The target was a bacterial large polyvalent protein associated domain-containing protein.

Target sequence: MTQEISMGVQAQIAEIVQQFNETAFRYSMCRYVPRFEGAYLYLDRHDQGRVDPIVRLRWTGDMAGWECEIFRYSSERYESGESLFPESALIDGTVEGAMQAGLQAYPI

Starting minibinder sequence: MSKKERLLELVNSEEFVSKFEKYPFMHESIVEIVEEGDISESQLKFITNVFDFRMKQSDDDEIQKLYNKFISILN

Predicted complex (target, then binder):
Amino acid sequence: MTQEISMGVQAQIAEIVQQFNETAFRYSMCRYVPRFEGAYLYLDRHDQGRVDPIVRLRWTGDMAGWECEIFRYSSERYESGESLFPESALIDGTVEGAMQAGLQAYPI
Amino acid sequence: MSKKERLLELVNSEEFVSKFEKYPFMHESIVEIVEEGDISESQLKFITNVFDFRMKQSDDDEIQKLYNKFISILN
Repeated sequence: MTQEISMGVQAQIAEIVQQFNETAFRYSMCRYVPRFEGAYLYLDRHDQGRVDPIVRLRWTGDMAGWECEIFRYSSERYESGESLFPESALIDGTVEGAMQAGLQAYPI
Repeated sequence: MSKKERLLELVNSEEFVSKFEKYPFMHESIVEIVEEGDISESQLKFITNVFDFRMKQSDDDEIQKLYNKFISILN
């Protein structure tokens, strides 16, 4: 069984996401907003009340071992980031890489 | 031609492809949505957002024309 995302990990994620929002989205009204459900971290993009699913990560017990899935609007499901972008250097097991992959798939 | 066939012809046209050349994931997503046939409300919102993104970025009247054609066929 996969462990739930601990409160300590959630706090680390909040900091990582805040840093990304303050850099990559510095001049944008967009931001990622983390949402935790069991072993999953959902990173939705918020823009003045609009909420768009972008990426989801599954906790595997390691901050460099997150399994990245990207929301695909044609199927309306999260699909393996590695399957969608098989040679991407961005999908590297980190939350930072997943946020960049989401931005590459859905630029602003 | 059916609505679906006209939309597929549009989104696969050389004119359309050239305007989305740098964004193959977005373009493929639009093609796949049209191929499924019954475009959902969330899928239409996504397509509209893609066109809005491209129009803001390039200031290219042809992108607006492509969007207008898409909506005209859909409606």

All structures and binding outcomes described here were computational predictions, not measurements.

The first mutant combined E32L in helix 3 with F46K in helix 4 and ranked far lower than the starting design, which remained the reference. The binder's Glu32 had made a salt bridge to target Arg72 and a hydrogen bond to target Ser74, while Phe46 had rested against target Tyr73 and Tyr106. The mutant could not be placed reliably, perhaps because leucine cannot make those polar contacts and lysine brought a charge to an aromatic patch.

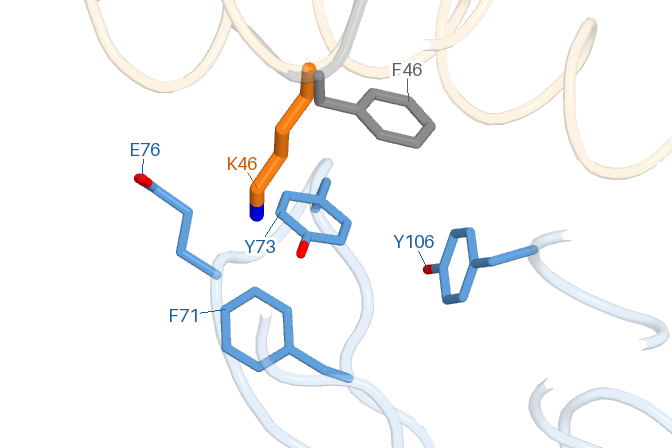
F46K is overlaid on the reference pose near target Tyr73 and Tyr106, with the old side chain gray, the new one orange and target residues blue. Only one of the repeated predictions is pictured each time, with dashes for its possible hydrogen bonds; the text follows the consensus of the predictions, so the two can differ.

Pairing F46S with F53Y, both in helix 4, was predicted to be deleterious. The binder shifted, and Ser46 exchanged aromatic packing for hydrogen bonds to target Glu76 and the Tyr73 backbone. Phe53 had lain against target Pro107 and Ile108, whereas Tyr53 packed and hydrogen bonded with target Arg45 and Tyr106, bonding to the latter's backbone. The new polar contacts apparently did not repay the lost packing.

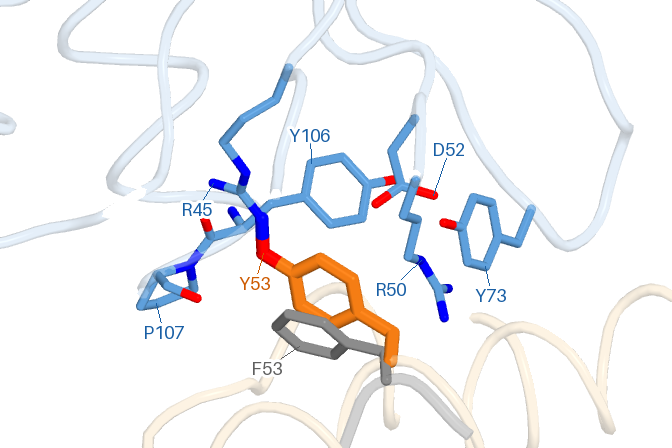
F53Y is shown near target Arg45, Tyr106 and Pro107, with the old binder superimposed on the new pose.

With Y23F and F25M, the binder was predicted to bind much more weakly. Tyr23, in a loop, had touched target Pro107, and Phe25 in helix 3 had nestled among target Leu84, Phe85, Ala105 and Tyr106. No dependable pose emerged. A flexible methionine may fill that hydrophobic site less well than a ring, although the missing hydroxyl at position 23 could also have mattered.

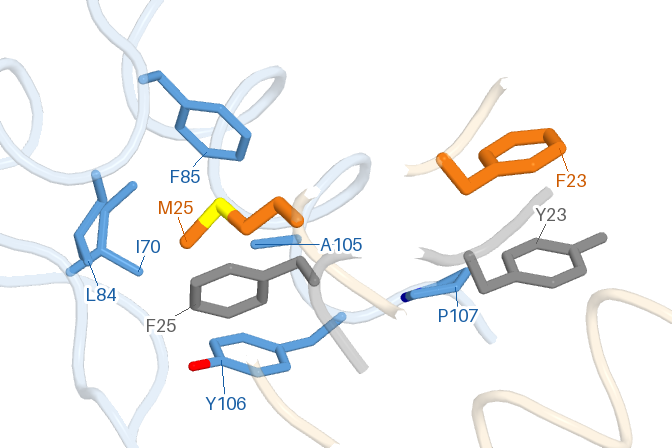
F25M and Y23F are shown with target Leu84, Phe85, Ala105, Tyr106 and Pro107.

The F25Y and F46I mutant ranked far lower. Both phenylalanines had contacted target Tyr106, and after their replacement the binding mode was uncertain. Tyrosine added a hydroxyl at a largely nonpolar site, and isoleucine put a branched side chain in place of a flat one, so either could have spoiled the fit.

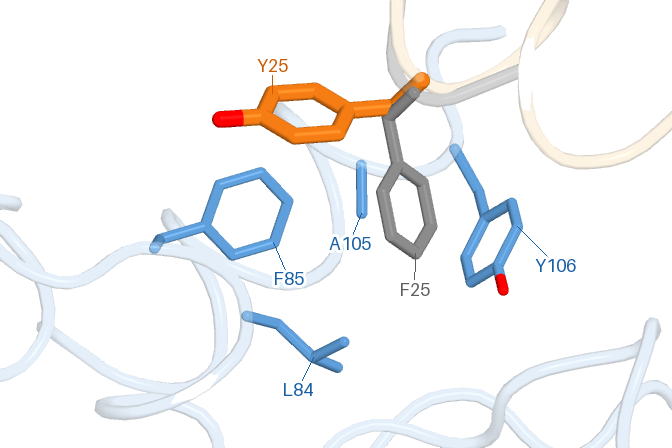
F25Y is laid onto the reference pose among target Leu84, Phe85, Ala105 and Tyr106.

E32I together with F46Y was predicted to be strongly deleterious. Isoleucine could not reproduce the glutamate's polar contacts with target Arg72 and Ser74, while tyrosine kept the ring that had met target Tyr73 and Tyr106 but added a hydroxyl. With both changed and no trustworthy pose, it was unclear whether that hydroxyl did any harm itself.

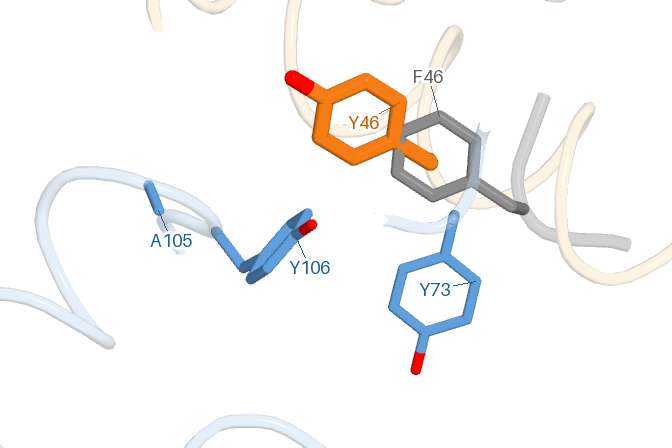
F46Y appears beside target Tyr73, Ala105 and Tyr106.

A mutant carrying I33V in helix 3 and F53K was predicted to bind more weakly. Val33 preserved the isoleucine's packing against target Tyr73 and Ser74. Lys53 still touched target Ile108, but it lost Pro107 and put a positive charge near target Arg45, making it the likelier cause. Elsewhere, binder Gln57 gained a hydrogen bond to the Ile108 backbone, and binder Glu32 stopped packing against Ser74.

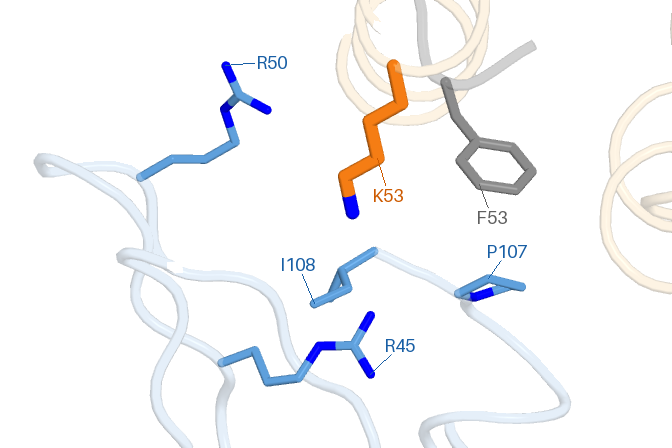
F53K is shown with target Arg45, Arg50, Pro107 and Ile108.

Next came S40G and F46L, which ranked far lower. Ser40, in the loop before helix 4, had hydrogen bonded to target Glu76; glycine removed its hydroxyl and probably loosened the loop. Leucine kept position 46 hydrophobic but offered no aromatic face to target Tyr73 and Tyr106. The modelled complex was too uncertain to show what took the place of these contacts.

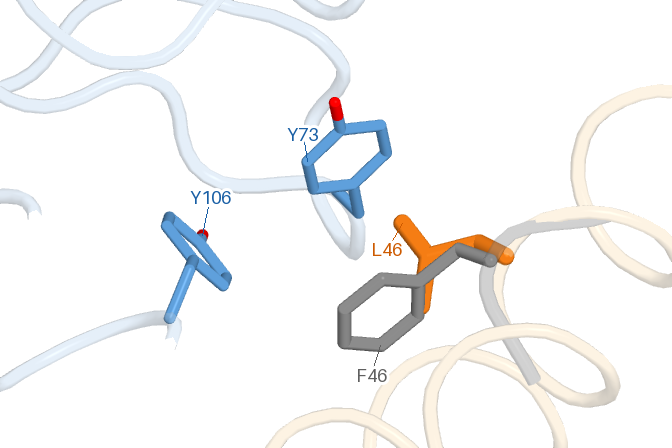
F46L is superimposed on the reference pose next to target Tyr73 and Tyr106.

The helix 4 mutations Q43N and K45R were predicted to weaken binding greatly. Gln43 had hydrogen bonded to the backbone of target Tyr73 and Ser74 and leaned on Glu76, while binder Lys45 had sat near the like charge of target Arg50. The mutant found no convincing orientation. Since arginine kept the existing charge, a plausible explanation was that asparagine, one methylene shorter than glutamine, could not reach the target backbone.

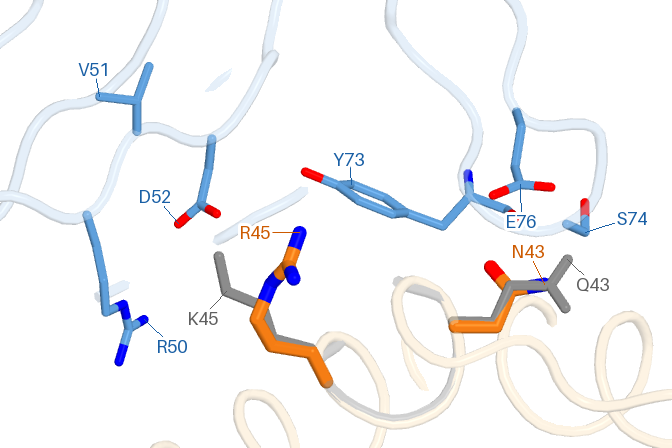
K45R and Q43N are overlaid on the reference pose with target Arg50, Tyr73, Ser74 and Glu76.

Combining E32D with Q43V gave a mutant that ranked far lower. Aspartate retained the charge that had paired with target Arg72 but shortened its reach, and valine lacked the amide that had held the target backbone. No reliable pose was available, but the result suggested that these polar contacts depend on length as well as chemistry.

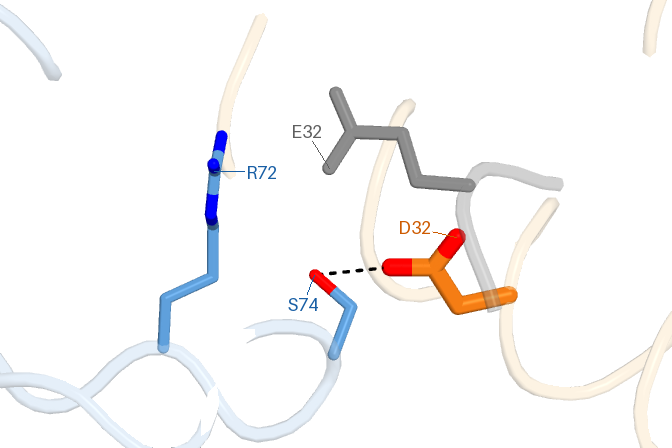
E32D is shown beside target Arg72 and Ser74.

I33R with F46Q was predicted to be highly deleterious. Binder Ile33 and Phe46 had converged on target Tyr73 from neighboring helices. Making both polar probably removed the nonpolar surface that received this ring, and the binder's placement became uncertain.

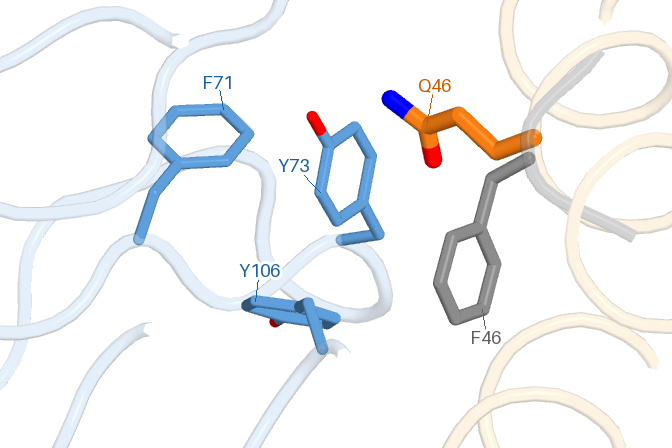
F46Q is laid onto the reference pose near target Phe71, Tyr73 and Tyr106.

The mutant with S29T in helix 3 and F53L was predicted to bind more tightly and became the reference. Ser29 had only grazed target Ser74, whereas Thr29, with its extra methyl group, packed against both Tyr73 and Ser74. Leu53 kept contact with target Ile108 but gave up close packing with Pro107. The added packing at position 29 was a plausible source of the gain, although neither mutation was tested alone.

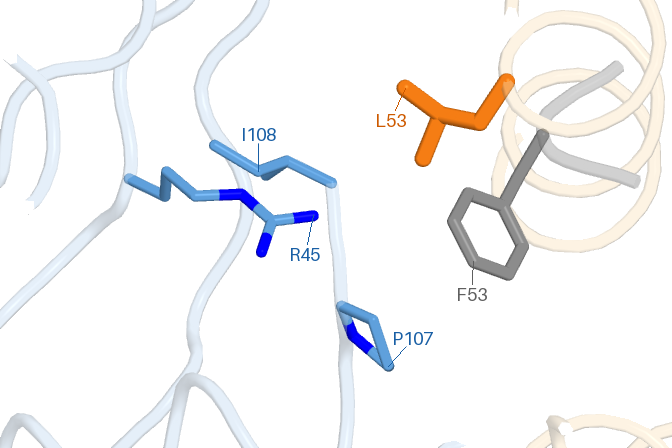
F53L appears with target Arg45, Pro107 and Ile108.

On that background, N49R and D52Y in helix 4 were predicted to be beneficial, and both were carried forward. Asn49 had hydrogen bonded to and packed against target Arg50. Arg49 kept the packing and formed a salt bridge with target Asp47, despite lying near the positive charges of target Arg45 and Arg50. The binder's Asp52 had only brushed Arg50, and Tyr52 made no persistent contact. The salt bridge may have outweighed the repulsion; the contacts revealed no role for the tyrosine.

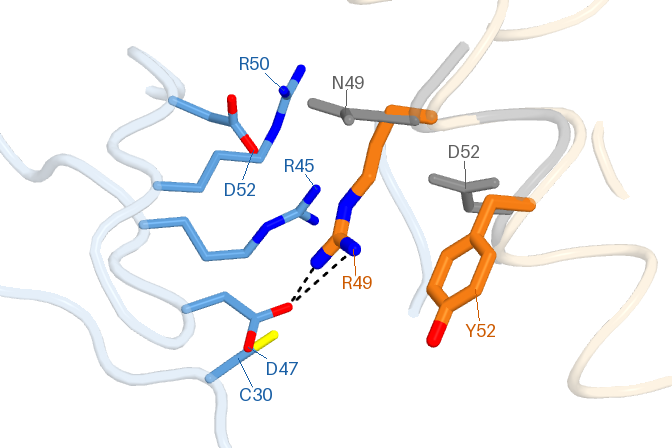
Binder mutations N49R and D52Y are shown with target Arg45, Asp47, Arg50 and Asp52.

E36K in helix 3 and R54M in helix 4 were together predicted to be neutral, leaving the reference unchanged. Glu36 had scarcely reached target Ser74, while Lys36 hydrogen bonded to its backbone. Met54 replaced the arginine's hydrogen bond to the target Ile108 backbone with packing, and binder Tyr23 and Met26 also gained contact with Ile108. These gains and losses may have roughly cancelled.

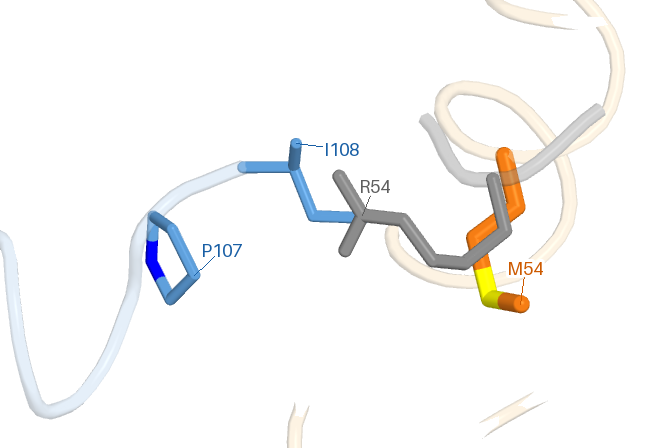
R54M is shown next to target Pro107 and Ile108.

The triple mutant K45R, L53F and Q64K ranked higher and became the reference. Leu53 had by now been only in glancing contact with target Pro107 and Ile108, whereas the restored phenylalanine packed against target Cys30, Arg45 and Ile108. Binder Arg49 gained packing with target Asp47, and binder Arg54 gained a hydrogen bond to the Pro107 backbone. Binder position 45 lost its backbone hydrogen bond to target Arg50 and made no lasting contact, and position 64 in helix 5 had none before or after. Fuller packing by the ring seemed the simplest explanation, though it was not isolated. That K45R was tolerated here also pointed toward Q43N as the problem in their earlier pairing.

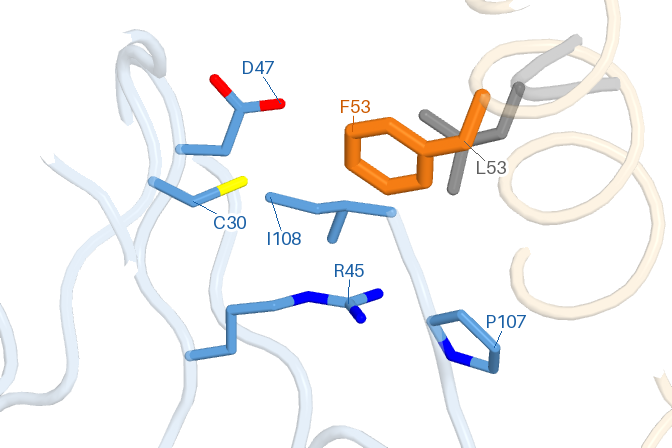
L53F is shown among target Cys30, Arg45, Asp47, Pro107 and Ile108.

Introducing Y23L, I33N and R54E gave a mutant predicted to bind far more weakly. Tyr23 had covered target Pro107, Ile33 had met target Tyr73 and Ser74, and Arg54 had hydrogen bonded to the backbone of target Pro107 and Ile108. Glutamate cannot donate such bonds, asparagine made a nonpolar contact polar, and leucine removed a ring. Any of these could explain why no well-defined complex was obtained.

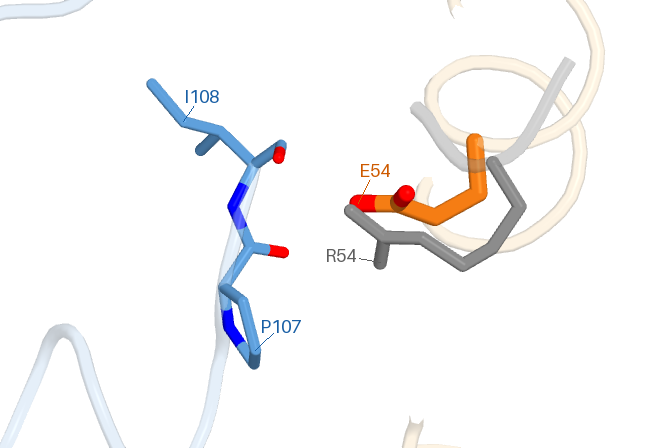
R54E is overlaid on the reference pose beside target Pro107 and Ile108.

F25L and E28Q, both in helix 3, ranked far lower than the reference. Leu25 still reached target Phe85 and Ala105 but lost Leu84 and Tyr106, and the neutral Gln28 only skimmed target Arg72, with which Glu28 had formed a salt bridge. Binder Thr29 picked up contacts with Arg72 and Ser74, but Arg49 lost its packing against target Asp47 and Arg50, and Phe53 traded target Cys30 for Pro107. An underfilled hydrophobic site and a missing charge pair may both have contributed.

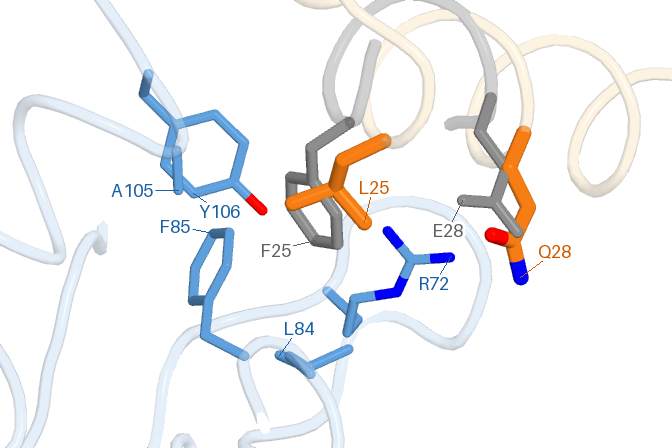
F25L and E28Q appear with target Arg72, Leu84, Phe85, Ala105 and Tyr106.

R49K with R54L was predicted to be deleterious. Arg49 had formed salt bridges with target Asp47 and Asp52, whereas Lys49 kept only the one to Asp52, and Leu54 lost the hydrogen bonds to the target backbone. Binder Arg45 gained contacts with target Arg50 and Asp52, but Phe53 left target Cys30 and Arg45 for Pro107, and Met26 lost target Tyr106. Arginine's broad guanidinium group probably linked neighboring acceptors in a way these replacements could not.

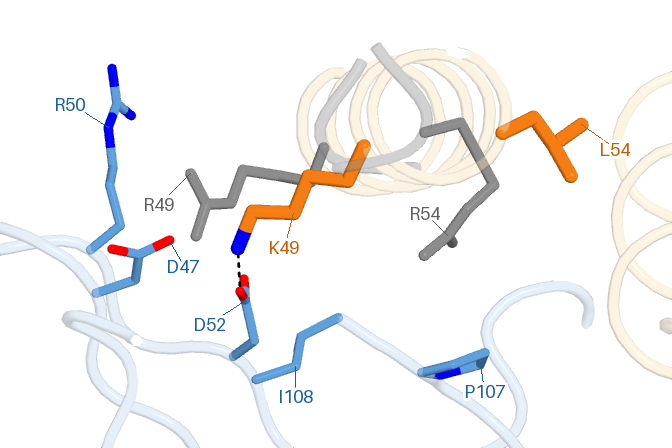
R49K and R54L are shown with target Asp47, Arg50, Asp52, Pro107 and Ile108.

The best design overall carried S29T, K45R, N49R, D52Y and Q64K, with position 53 back to its original phenylalanine. It ranked far higher than the starting design, and its interface was predicted with confidence.

Final sequence: MSKKERLLELVNSEEFVSKFEKYPFMHETIVEIVEEGDISESQLRFITRVFYFRMKQSDDDEIKKLYNKFISILN

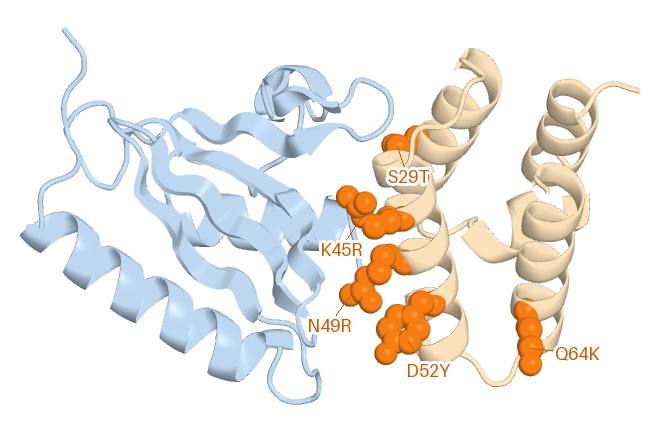
The whole final complex is shown with the target pale blue, the binder pale orange and the side chains that differ from the start as orange spheres.

Because mutations always came in groups, the preferences at single positions remained inferences. The predictions favored a hydrophobic center on helices 3 and 4: Phe25 against target Leu84, Phe85, Ala105 and Tyr106; Phe46, Ile33 and Thr29 around target Tyr73; and a nonpolar residue at 53, phenylalanine in the best design, against target Ile108. Binder Tyr23 and Met26 extended this surface over target Pro107.

Around that center, they favored polar side chains with enough reach: glutamates at 28 and 32 for target Arg72, glutamine at 43 for the backbone of target Tyr73 and Ser74, and arginine at 49 for target Asp47 and Asp52. Serines at 40 and 42 supplied hydroxyls to target Glu76, and Arg54 held the backbone of target Pro107 and Ile108, although methionine was tolerated there alongside E36K. Binder positions 45, 52 and 64 ended without stable target contacts. The predictions disfavored combinations that replaced Phe25 or Phe46, even conservatively, shortened or neutralized the long polar contacts, or put polar or charged groups at 33 or 53.